# A nanobody at the surface of a DUF1330 protein

The target is a bacterial DUF1330 domain-containing protein.

Target sequence: MPKGYLVGHFTLTDKARFMGEYGTKVVAILEECGGKVLVRGGPVAYREGETADIEVVVEFPDSEAAQQCLQSEAYRAIKAGRTDNSSGRLVIVDGV

Starting nanobody, numbered sequentially along the chain: EVQLVESGGGLVQAGGSLRLSCVASGITVKDAYLAWYRQPPGNERDWVATIEVGLKMVADSVKGRFTVSRDNAKNTLYLQMNSLEPEDTATYYCWDSKRDIWGQGTLVTVSS

Backbone model:
């Protein structure tokens, strides 16, 4: 089974609310689901096109595990902290 | 057993500086997901700063005035607070988000 990857690109519209309601809490939830954070907000070495404030990549055992994590009660409880206070994209894709 | 102990609070005049410390035991701060929160009198706890693997951020209200850092040899998280204002008066807490563990807090009072 290929790994599943949660990939996010976010521009923060309210940094304090995003971090307080979501950003400081989400890593523990993702790890409890079997996620492994590979990229989270590090310096951008190359940029082309639209800018984002945060780049995220989280690896899961498969894409189903990643989907189940986002559907979990723990994640849904904090989801609005991201969606109300940022714009951008969040996708789950299979690795190779 | 994880413990977080804050210190360094006190009374300071507006424009002054303080450095808060959060000494950790039972975890390694180098690899931890730690944050500073503050609770102004009569209000909710507000996020101030985060230092995590790959991420270091401060709230816009303190940007340019507060700096978060850590000393891995001392297993200690720091919050350097410069240009303090009366609205920075609060109890400051260190928080381990992974384990949901708070320190007991350290009071900072900024007089006008």
């Amino acid at each position: 089974m290929p790994k599943g990857y949660l990939v996010g690109h976010f521009t923060l519209t309210d940094k304090a609310r995003f971090m307080g309601e979501y950003g400081t809490k989400v890593v523990a939830i993702l790890e409890e689901c079997g996620g492994k954070v590979l990229v989270r907000g590090g310096p951008v070495a190359y940029r082309e096109g639209e800018t984002a404030d945060i780049e995220v990549v989280v690896e899961f055992p498969d894409s189903e595990a990643a989907q189940q994590c986002l559907q979990s009660e723990a994640y849904r409880a904090i989801k609005a902290g991201r969606t109300d206070n940022s714009s951008g994209r969040l996708v789950i894709v299979d690795g190779v | 057993e994880v413990q977080l102990v804050e210190s360094g609070g006190g009374l300071v005049q507006a424009g002054g500086s303080l450095r808060l410390s959060c000494v950790a035991s039972g975890i390694t701060v180098k690899d931890a997901y730690l944050a500073w929160y503050r609770q102004p009198p009569g209000n909710e706890r507000d996020w101030v700063a985060t230092i995590e693997v790959g991420l270091k951020m401060v709230a816009d209200s303190v940007k340019g005035r507060f700096t978060v850092s850590r000393d891995n040899a001392k297993n200690t998280l720091y919050l350097q607070m410069n240009s303090l204002e009366p609205e920075d008066t609060a109890t400051y807490y260190c928080w381990d988000s992974k384990r949901d563990i708070w320190g007991q807090g350290t009071l900072v009072t900024v007089s006008s």

Every structure and every effect on binding described here is a computed prediction, not a measurement.

## CDR2 and the target's Arg40

What happens when E52D shortens the binder's Glu52, which forms a salt bridge with the target's Arg40? The result is a predicted gain, and this variant becomes the baseline. Asp52 keeps the bridge, while the binder's Val53 now packs against the target's Val37 and its Leu55 against the target's Met19. The shorter acid may draw the loop closer.

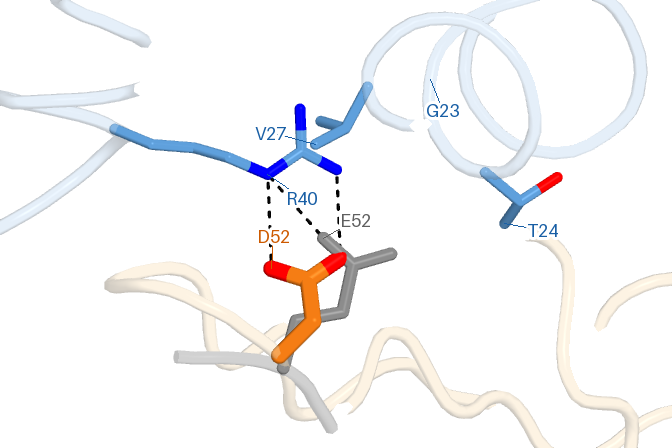
E52D near the target's Gly23, Thr24, Val27 and Arg40, with the old side chain gray, the new one orange and target residues blue. These views use one predicted model apiece and draw its polar contacts as dashes; some don't hold up in repeat predictions, and the text doesn't count them.

Does the binder's Val53, resting on the target's Val37, tolerate the charge of V53D? Predicted binding is essentially unchanged, so the baseline stays. Asp53 has no steady contact, but the binder's Gly54 gains a backbone hydrogen bond to the target's Gly42, perhaps offsetting the lost packing.

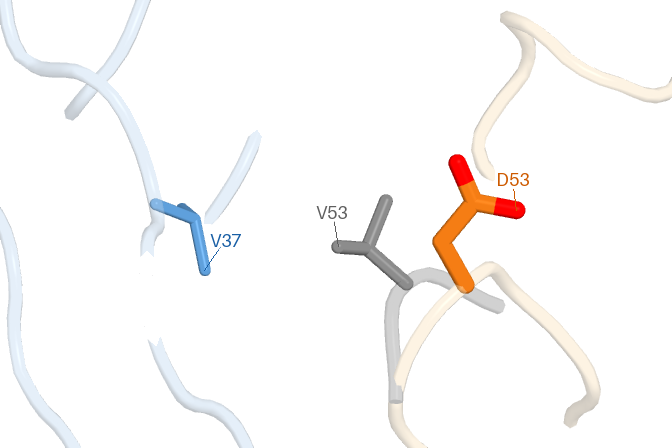
V53D beside the target's Val37.

The binder's Leu55 packs against the target's Met19 and Arg40 and shares a backbone hydrogen bond with that arginine. How does L55R fare? It is expected to hurt. Arg55 gives up those contacts to pack on the target's Gly41 and bond to its backbone. A long cation probably suits neither greasy Met19 nor positive Arg40.

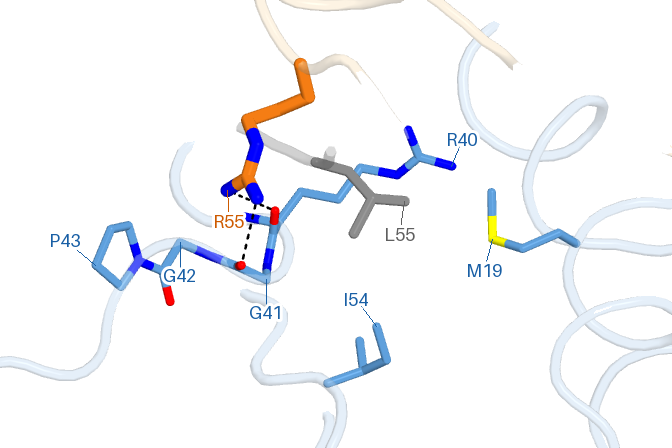
L55R among the target's Met19, Arg40, Gly41 and Gly42.

What about L55Y, which offers the target's Met19 and Arg40 an aromatic ring in place of leucine? Predicted binding is weaker. Tyr55 lies against Arg40 and Gly41 but misses Met19, as the binder's Thr50 now does too. The ring may be the wrong shape for the space leucine fills.

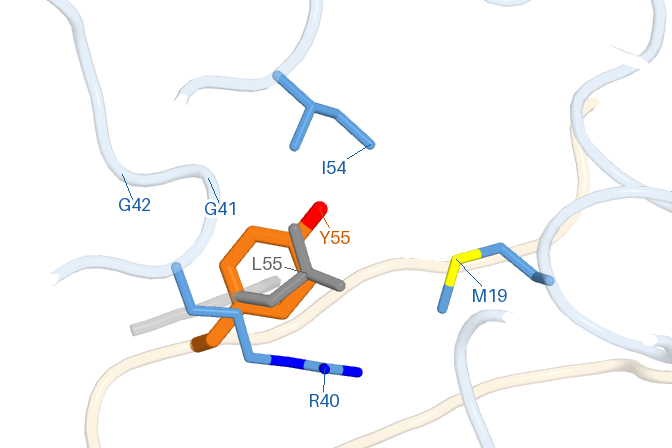
L55Y with the target's Met19, Arg40 and Gly41.

## Around the target's Val27 and Thr24

In CDR1, the binder's Tyr33 packs against the target's Val27 and Glu31 and hydrogen bonds to the latter. What does Y33E do? It brings a predicted loss. Glu33 still reaches Val27, but its negative charge sits close to Glu31, probably replacing attraction with repulsion.

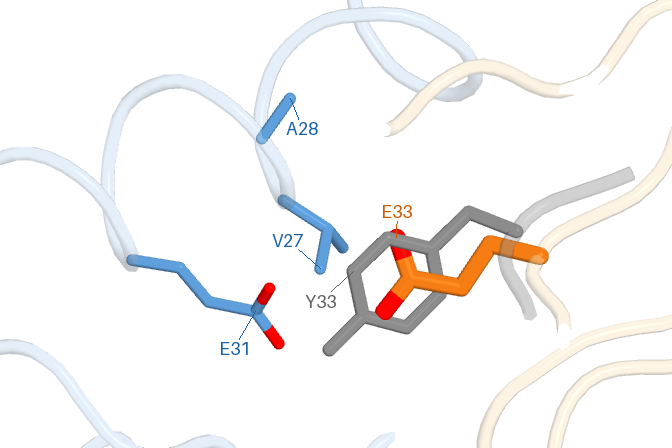
Y33E beside the target's Val27, Ala28 and Glu31.

Can Y33S, which keeps a hydroxyl but drops the ring, stand in for tyrosine against the target's Val27 and Glu31? This mutation is expected to hurt. Ser33 only grazes Val27 and appears too short to reach Glu31.

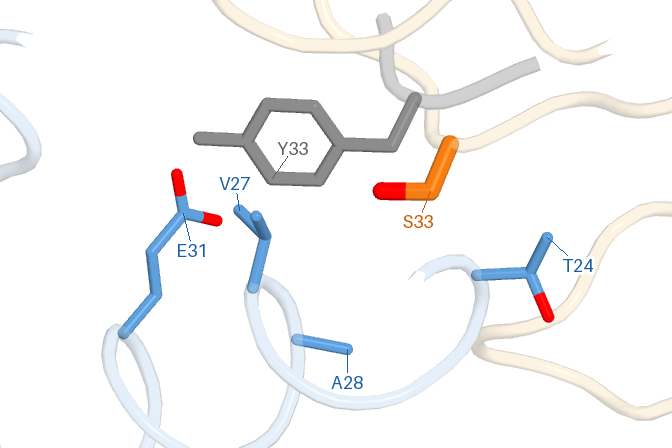
Y33S near the target's Thr24, Val27, Ala28 and Glu31.

And Y33R, which puts a positive charge where tyrosine bonds to the target's Glu31? Predicted binding weakens. Arg33 packs on the target's Val27 and forms a salt bridge with Glu31, but the binder's Lys98 loses its own bridge to that glutamate. The new charge seems merely to displace an existing partner, at the cost of the ring.

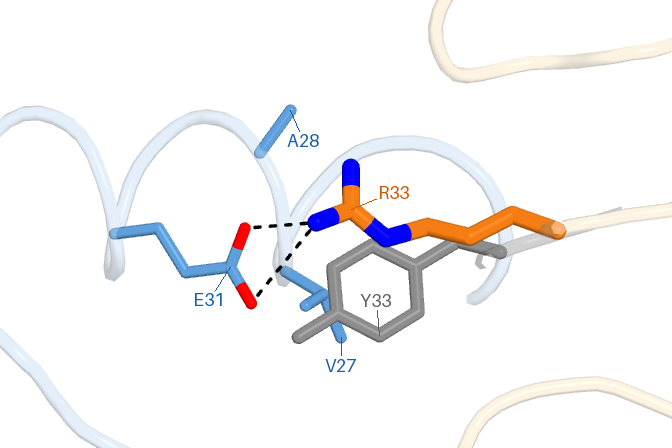
Y33R with the target's Val27, Ala28 and Glu31.

Back in CDR2, what if D52L exchanges the binder's salt bridge to the target's Arg40 for a hydrophobic side chain? The outcome is a predicted loss. Leu52 just brushes the target's Gly23, Val27 and Arg40, and the binder's Tyr37 loses its hydrogen bond to the target's Thr24, although the binder's Thr50 gains one. Since both acids make the bridge, negative charge probably anchors this position.

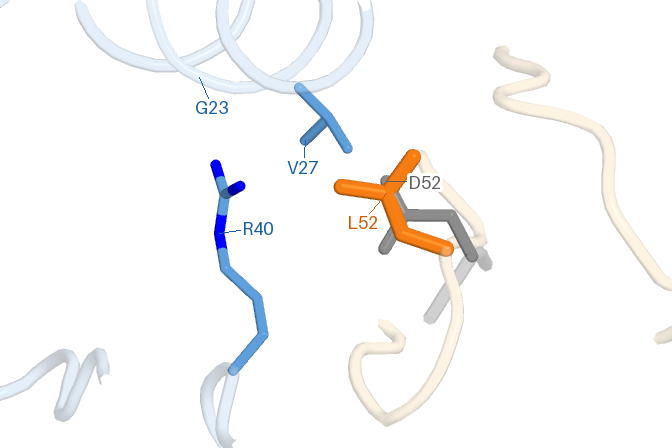
D52L near the target's Gly23, Val27 and Arg40.

The binder's Ala35 makes only glancing contact with the target's Thr24. Does adding a hydroxyl through A35S matter? It is expected to help, and joins the baseline. Ser35 touches Thr24 just as lightly, and the binder's Lys98 stops packing on the target's Ala28, so the contacts do not explain the gain.

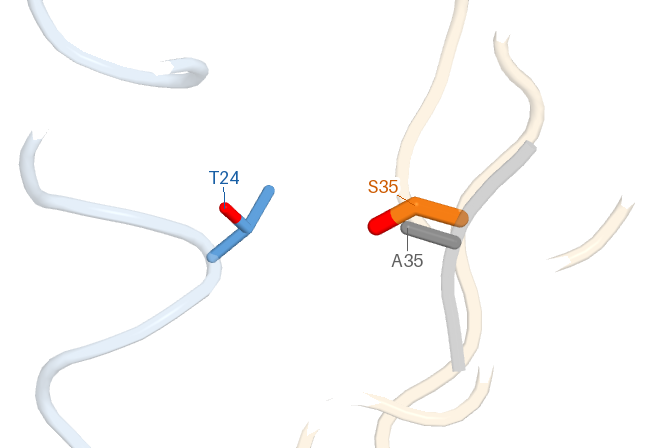
A35S beside the target's Thr24.

How does Y33D compare with the binder's Tyr33, which still meets the target's Val27 and Glu31? Predicted binding is weaker, so tyrosine stays. Asp33 loses the packing on Val27 and brings like charge near Glu31, both likely costs. The binder's Val53 picks up Val27, apparently without making up the difference.

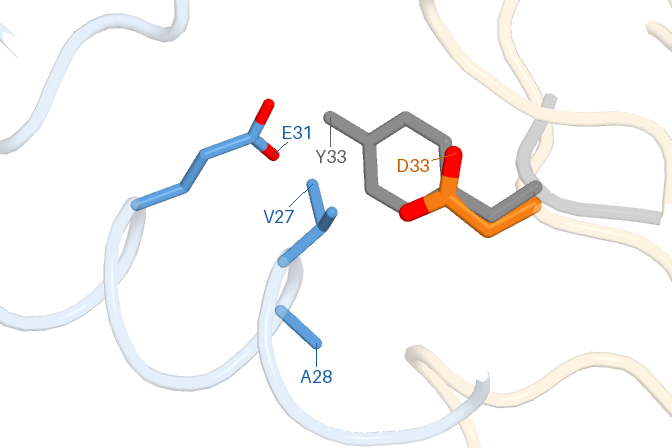
Y33D with the target's Val27, Ala28 and Glu31.

## The patch around the target's Met19

The binder's Met57 lies against the target's Leu12, Lys15, Met19 and Ile54. What comes of enlarging it with M57W? This is a predicted gain, and Trp57 enters the baseline. It keeps the same partners, and the binder's Leu55 now also reaches Ile54. The broad, rigid indole probably covers this largely hydrophobic patch better, even though the binder's Asp60 loses its salt bridge to Lys15.

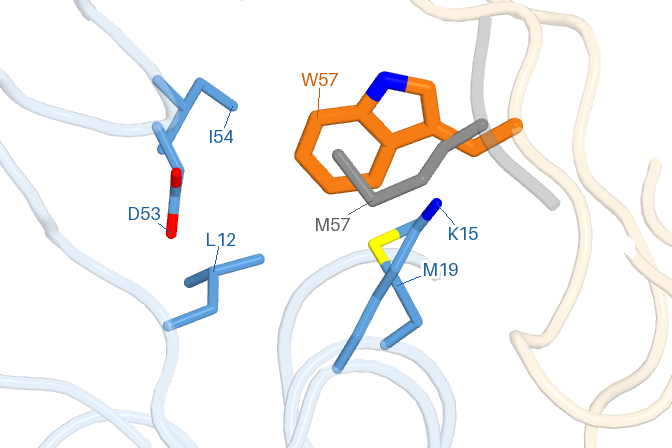
M57W among the target's Leu12, Lys15, Met19 and Ile54.

What do L55I and V58Q do together, given that the binder's Leu55 packs on the target's Met19, Arg40 and Ile54, and its Val58 backbone bonds to the target's Lys15? The pair is expected to hurt. Gln58 preserves the backbone bond, but Ile55 scarcely meets Arg40, and the binder's Trp57 shifts from the target's Leu12 and Lys15 toward Arg40 and Gly41. That shift may be the cost, though neither mutation can be singled out.

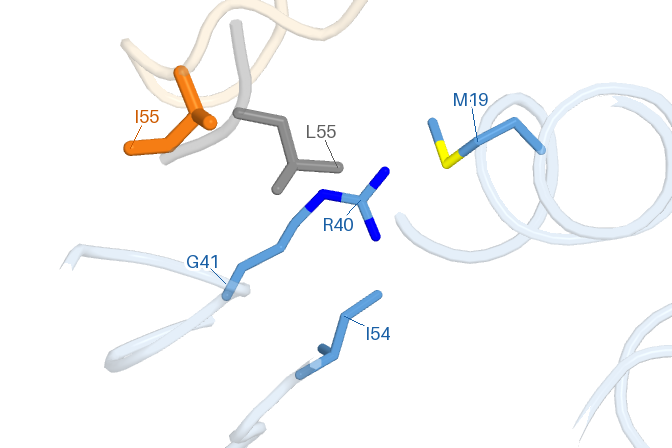
L55I near the target's Met19, Arg40, Gly41 and Ile54.

Can the binder trade an aromatic ring between sites, with Y33L on the target's Val27, Ala28 and Glu31, and L55F on its Met19, Arg40 and Ile54? Predicted binding is far weaker. Leu33 keeps only Val27, while Phe55 moves to the target's Gly42 and Pro43. Both sites lose partners, so either mutation or both could be responsible.

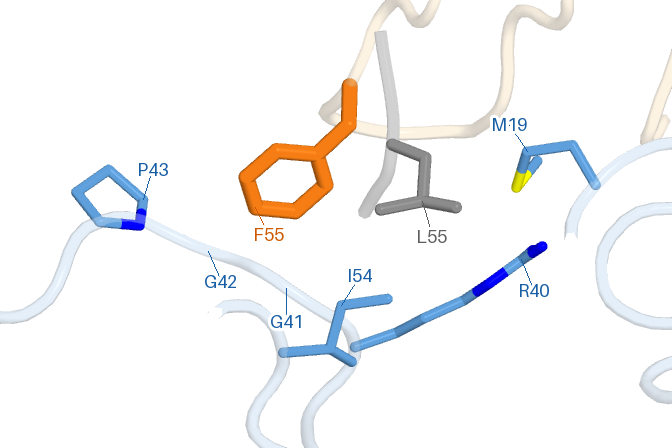
L55F with the target's Met19, Arg40, Gly42 and Pro43.

## CDR3 and the CDR2 turn

In CDR3, the binder's Ser97 hydrogen bonds to the backbone of the target's Thr24. What follows from S97I? A large predicted loss follows. The complex has no reliable predicted arrangement, so new contacts cannot be read from it. Isoleucine lacks the hydroxyl and adds branched bulk, which plausibly disrupts a close fit against the target's helix.

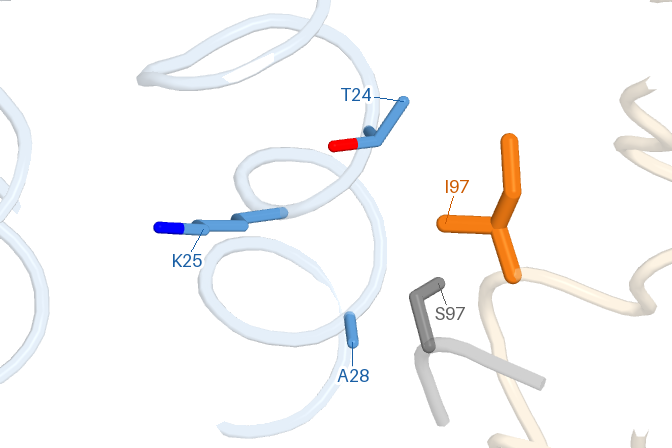
S97I near the target's Thr24, Lys25 and Ala28.

The binder's Gly54 only skims the target's Arg40 and Gly41. What does it gain or lose with the side chain added by G54N? Predicted binding falls. Asn54 finds no lasting partner, and the binder's Leu55 lets go of the target's Ile54. Glycine's compactness and backbone freedom may be what this turn needs.

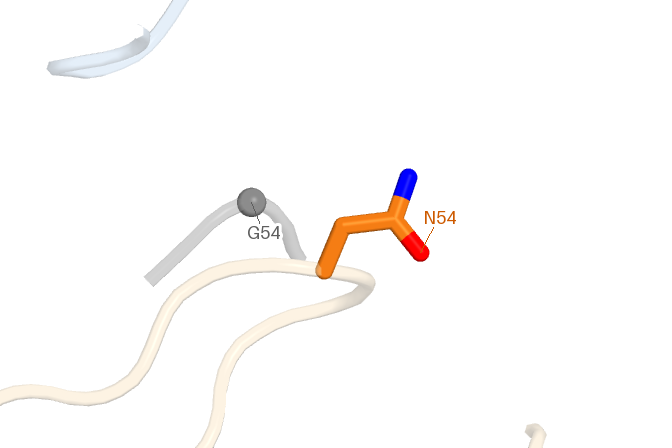
G54N, with the old binder laid onto the new pose and no target residue close enough to draw.

Now take V53N with K98S. The binder's Val53 packs on the target's Val37 and bonds through its backbone to Arg40, while its Lys98 lightly touches the target's Ala28 and Glu31. What do these two polar replacements do? They are expected to hurt badly. Asn53 holds no steady contact, Ser98 only grazes Ala28, and the binder's Leu55 leaves the target's Met19 and Arg40. The earlier tolerance of Asp53 casts some suspicion on K98S, but the two effects are not separated.

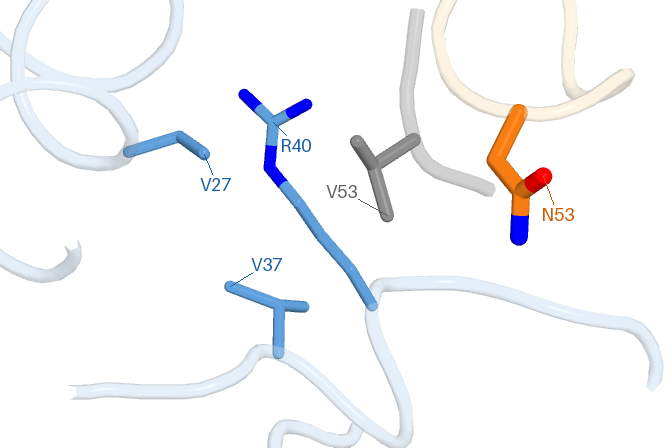
V53N near the target's Val27, Val37 and Arg40.

What about combining V53P with L55I, where the binder's valine meets the target's Val37 and Arg40, and its leucine meets Met19, Arg40 and Ile54? Predicted binding is stronger, and both mutations pass into the baseline. Pro53 has no steady contact, and Ile55 holds Met19 and Arg40. The binder's Asp52 adds packing on Arg40, its Gly54 bonds to the backbone of the target's Gly42, and its Lys98 forms a salt bridge with the target's Glu31 as Tyr33 releases it. Proline may stiffen the turn in a useful shape, but neither mutation is tested alone.

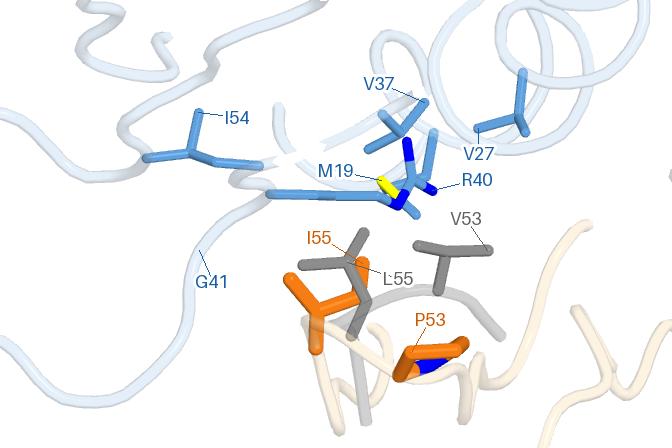
V53P and L55I among the target's Met19, Val37, Arg40 and Gly41.

## Flanking the target's Arg40 and Val27

With the binder's Ile55 against the target's Met19 and Arg40, what does the negative charge of I55E bring? It brings a large predicted loss. Glu55 forms no salt bridge with Arg40 and lies on the target's Gly41 and Gly42 instead, while the binder's Gly54 loses its backbone bond. Hydrophobic packing seems to matter more here than a nearby opposite charge.

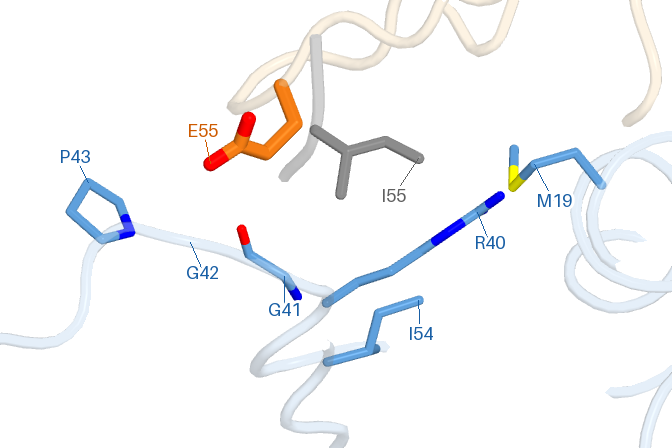
I55E with the target's Met19, Arg40, Gly41 and Gly42.

The binder's Tyr33 now packs only on the target's Val27. Is leucine enough when Y33L is made alone? Predicted binding is much weaker, and the baseline stands. Leu33 still touches Val27, but the binder's Ile55 loses the target's Met19 and its Gly54 loses the bond to Gly42. The ring may therefore brace CDR2, which would fit the predicted losses for the other replacements here.

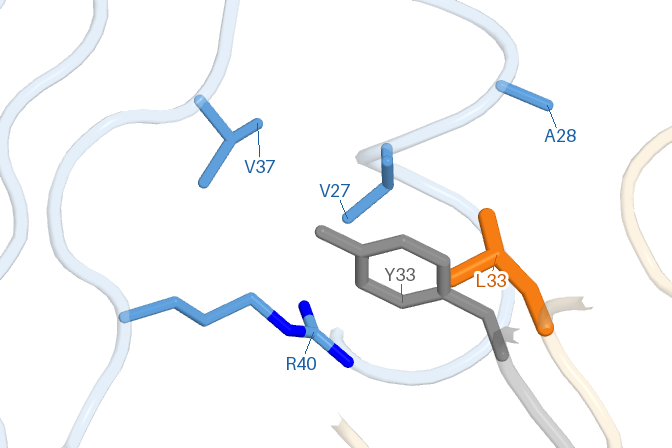
Y33L near the target's Val27, Ala28, Val37 and Arg40.

## What this target wants

The best design carries A35S, E52D, V53P, L55I and M57W. It shows a large predicted gain over the start, and its interface is modelled with confidence.

Final sequence: EVQLVESGGGLVQAGGSLRLSCVASGITVKDAYLSWYRQPPGNERDWVATIDPGIKWVADSVKGRFTVSRDNAKNTLYLQMNSLEPEDTATYYCWDSKRDIWGQGTLVTVSS

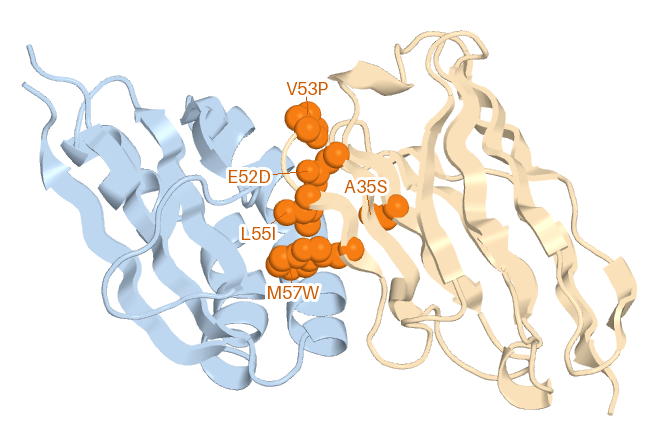
The whole final complex, with the target pale blue, the binder pale orange and side chains that differ from the start as orange spheres.

The predictions favor hydrophobic cover for the target's Met19 patch: tryptophan at binder position 57 and leucine or isoleucine at 55, supported by the binder's Trp47 and Thr50. Beside it, they favor a short acid at binder position 52 for the target's Arg40, and glycine at 54, whose backbone bonds to the target's Gly42. Position 53 can do without a direct contact, and proline there is favored together with Ile55.

Along the target's helix, the predictions favor the binder's Tyr33 against Val27 and its small, polar Ser97 at the backbone of Thr24. The binder's Tyr37 and Trp95 also meet Thr24, though neither is varied, and its Lys98 pairs with the target's Glu31. Serine is preferred to alanine at binder position 35, for reasons the contacts leave open.

The predictions argue against charged or aromatic side chains at binder position 55, removing the acid at 52 or the ring at 33, replacing the glycine at 54, and hydrophobic bulk at 97.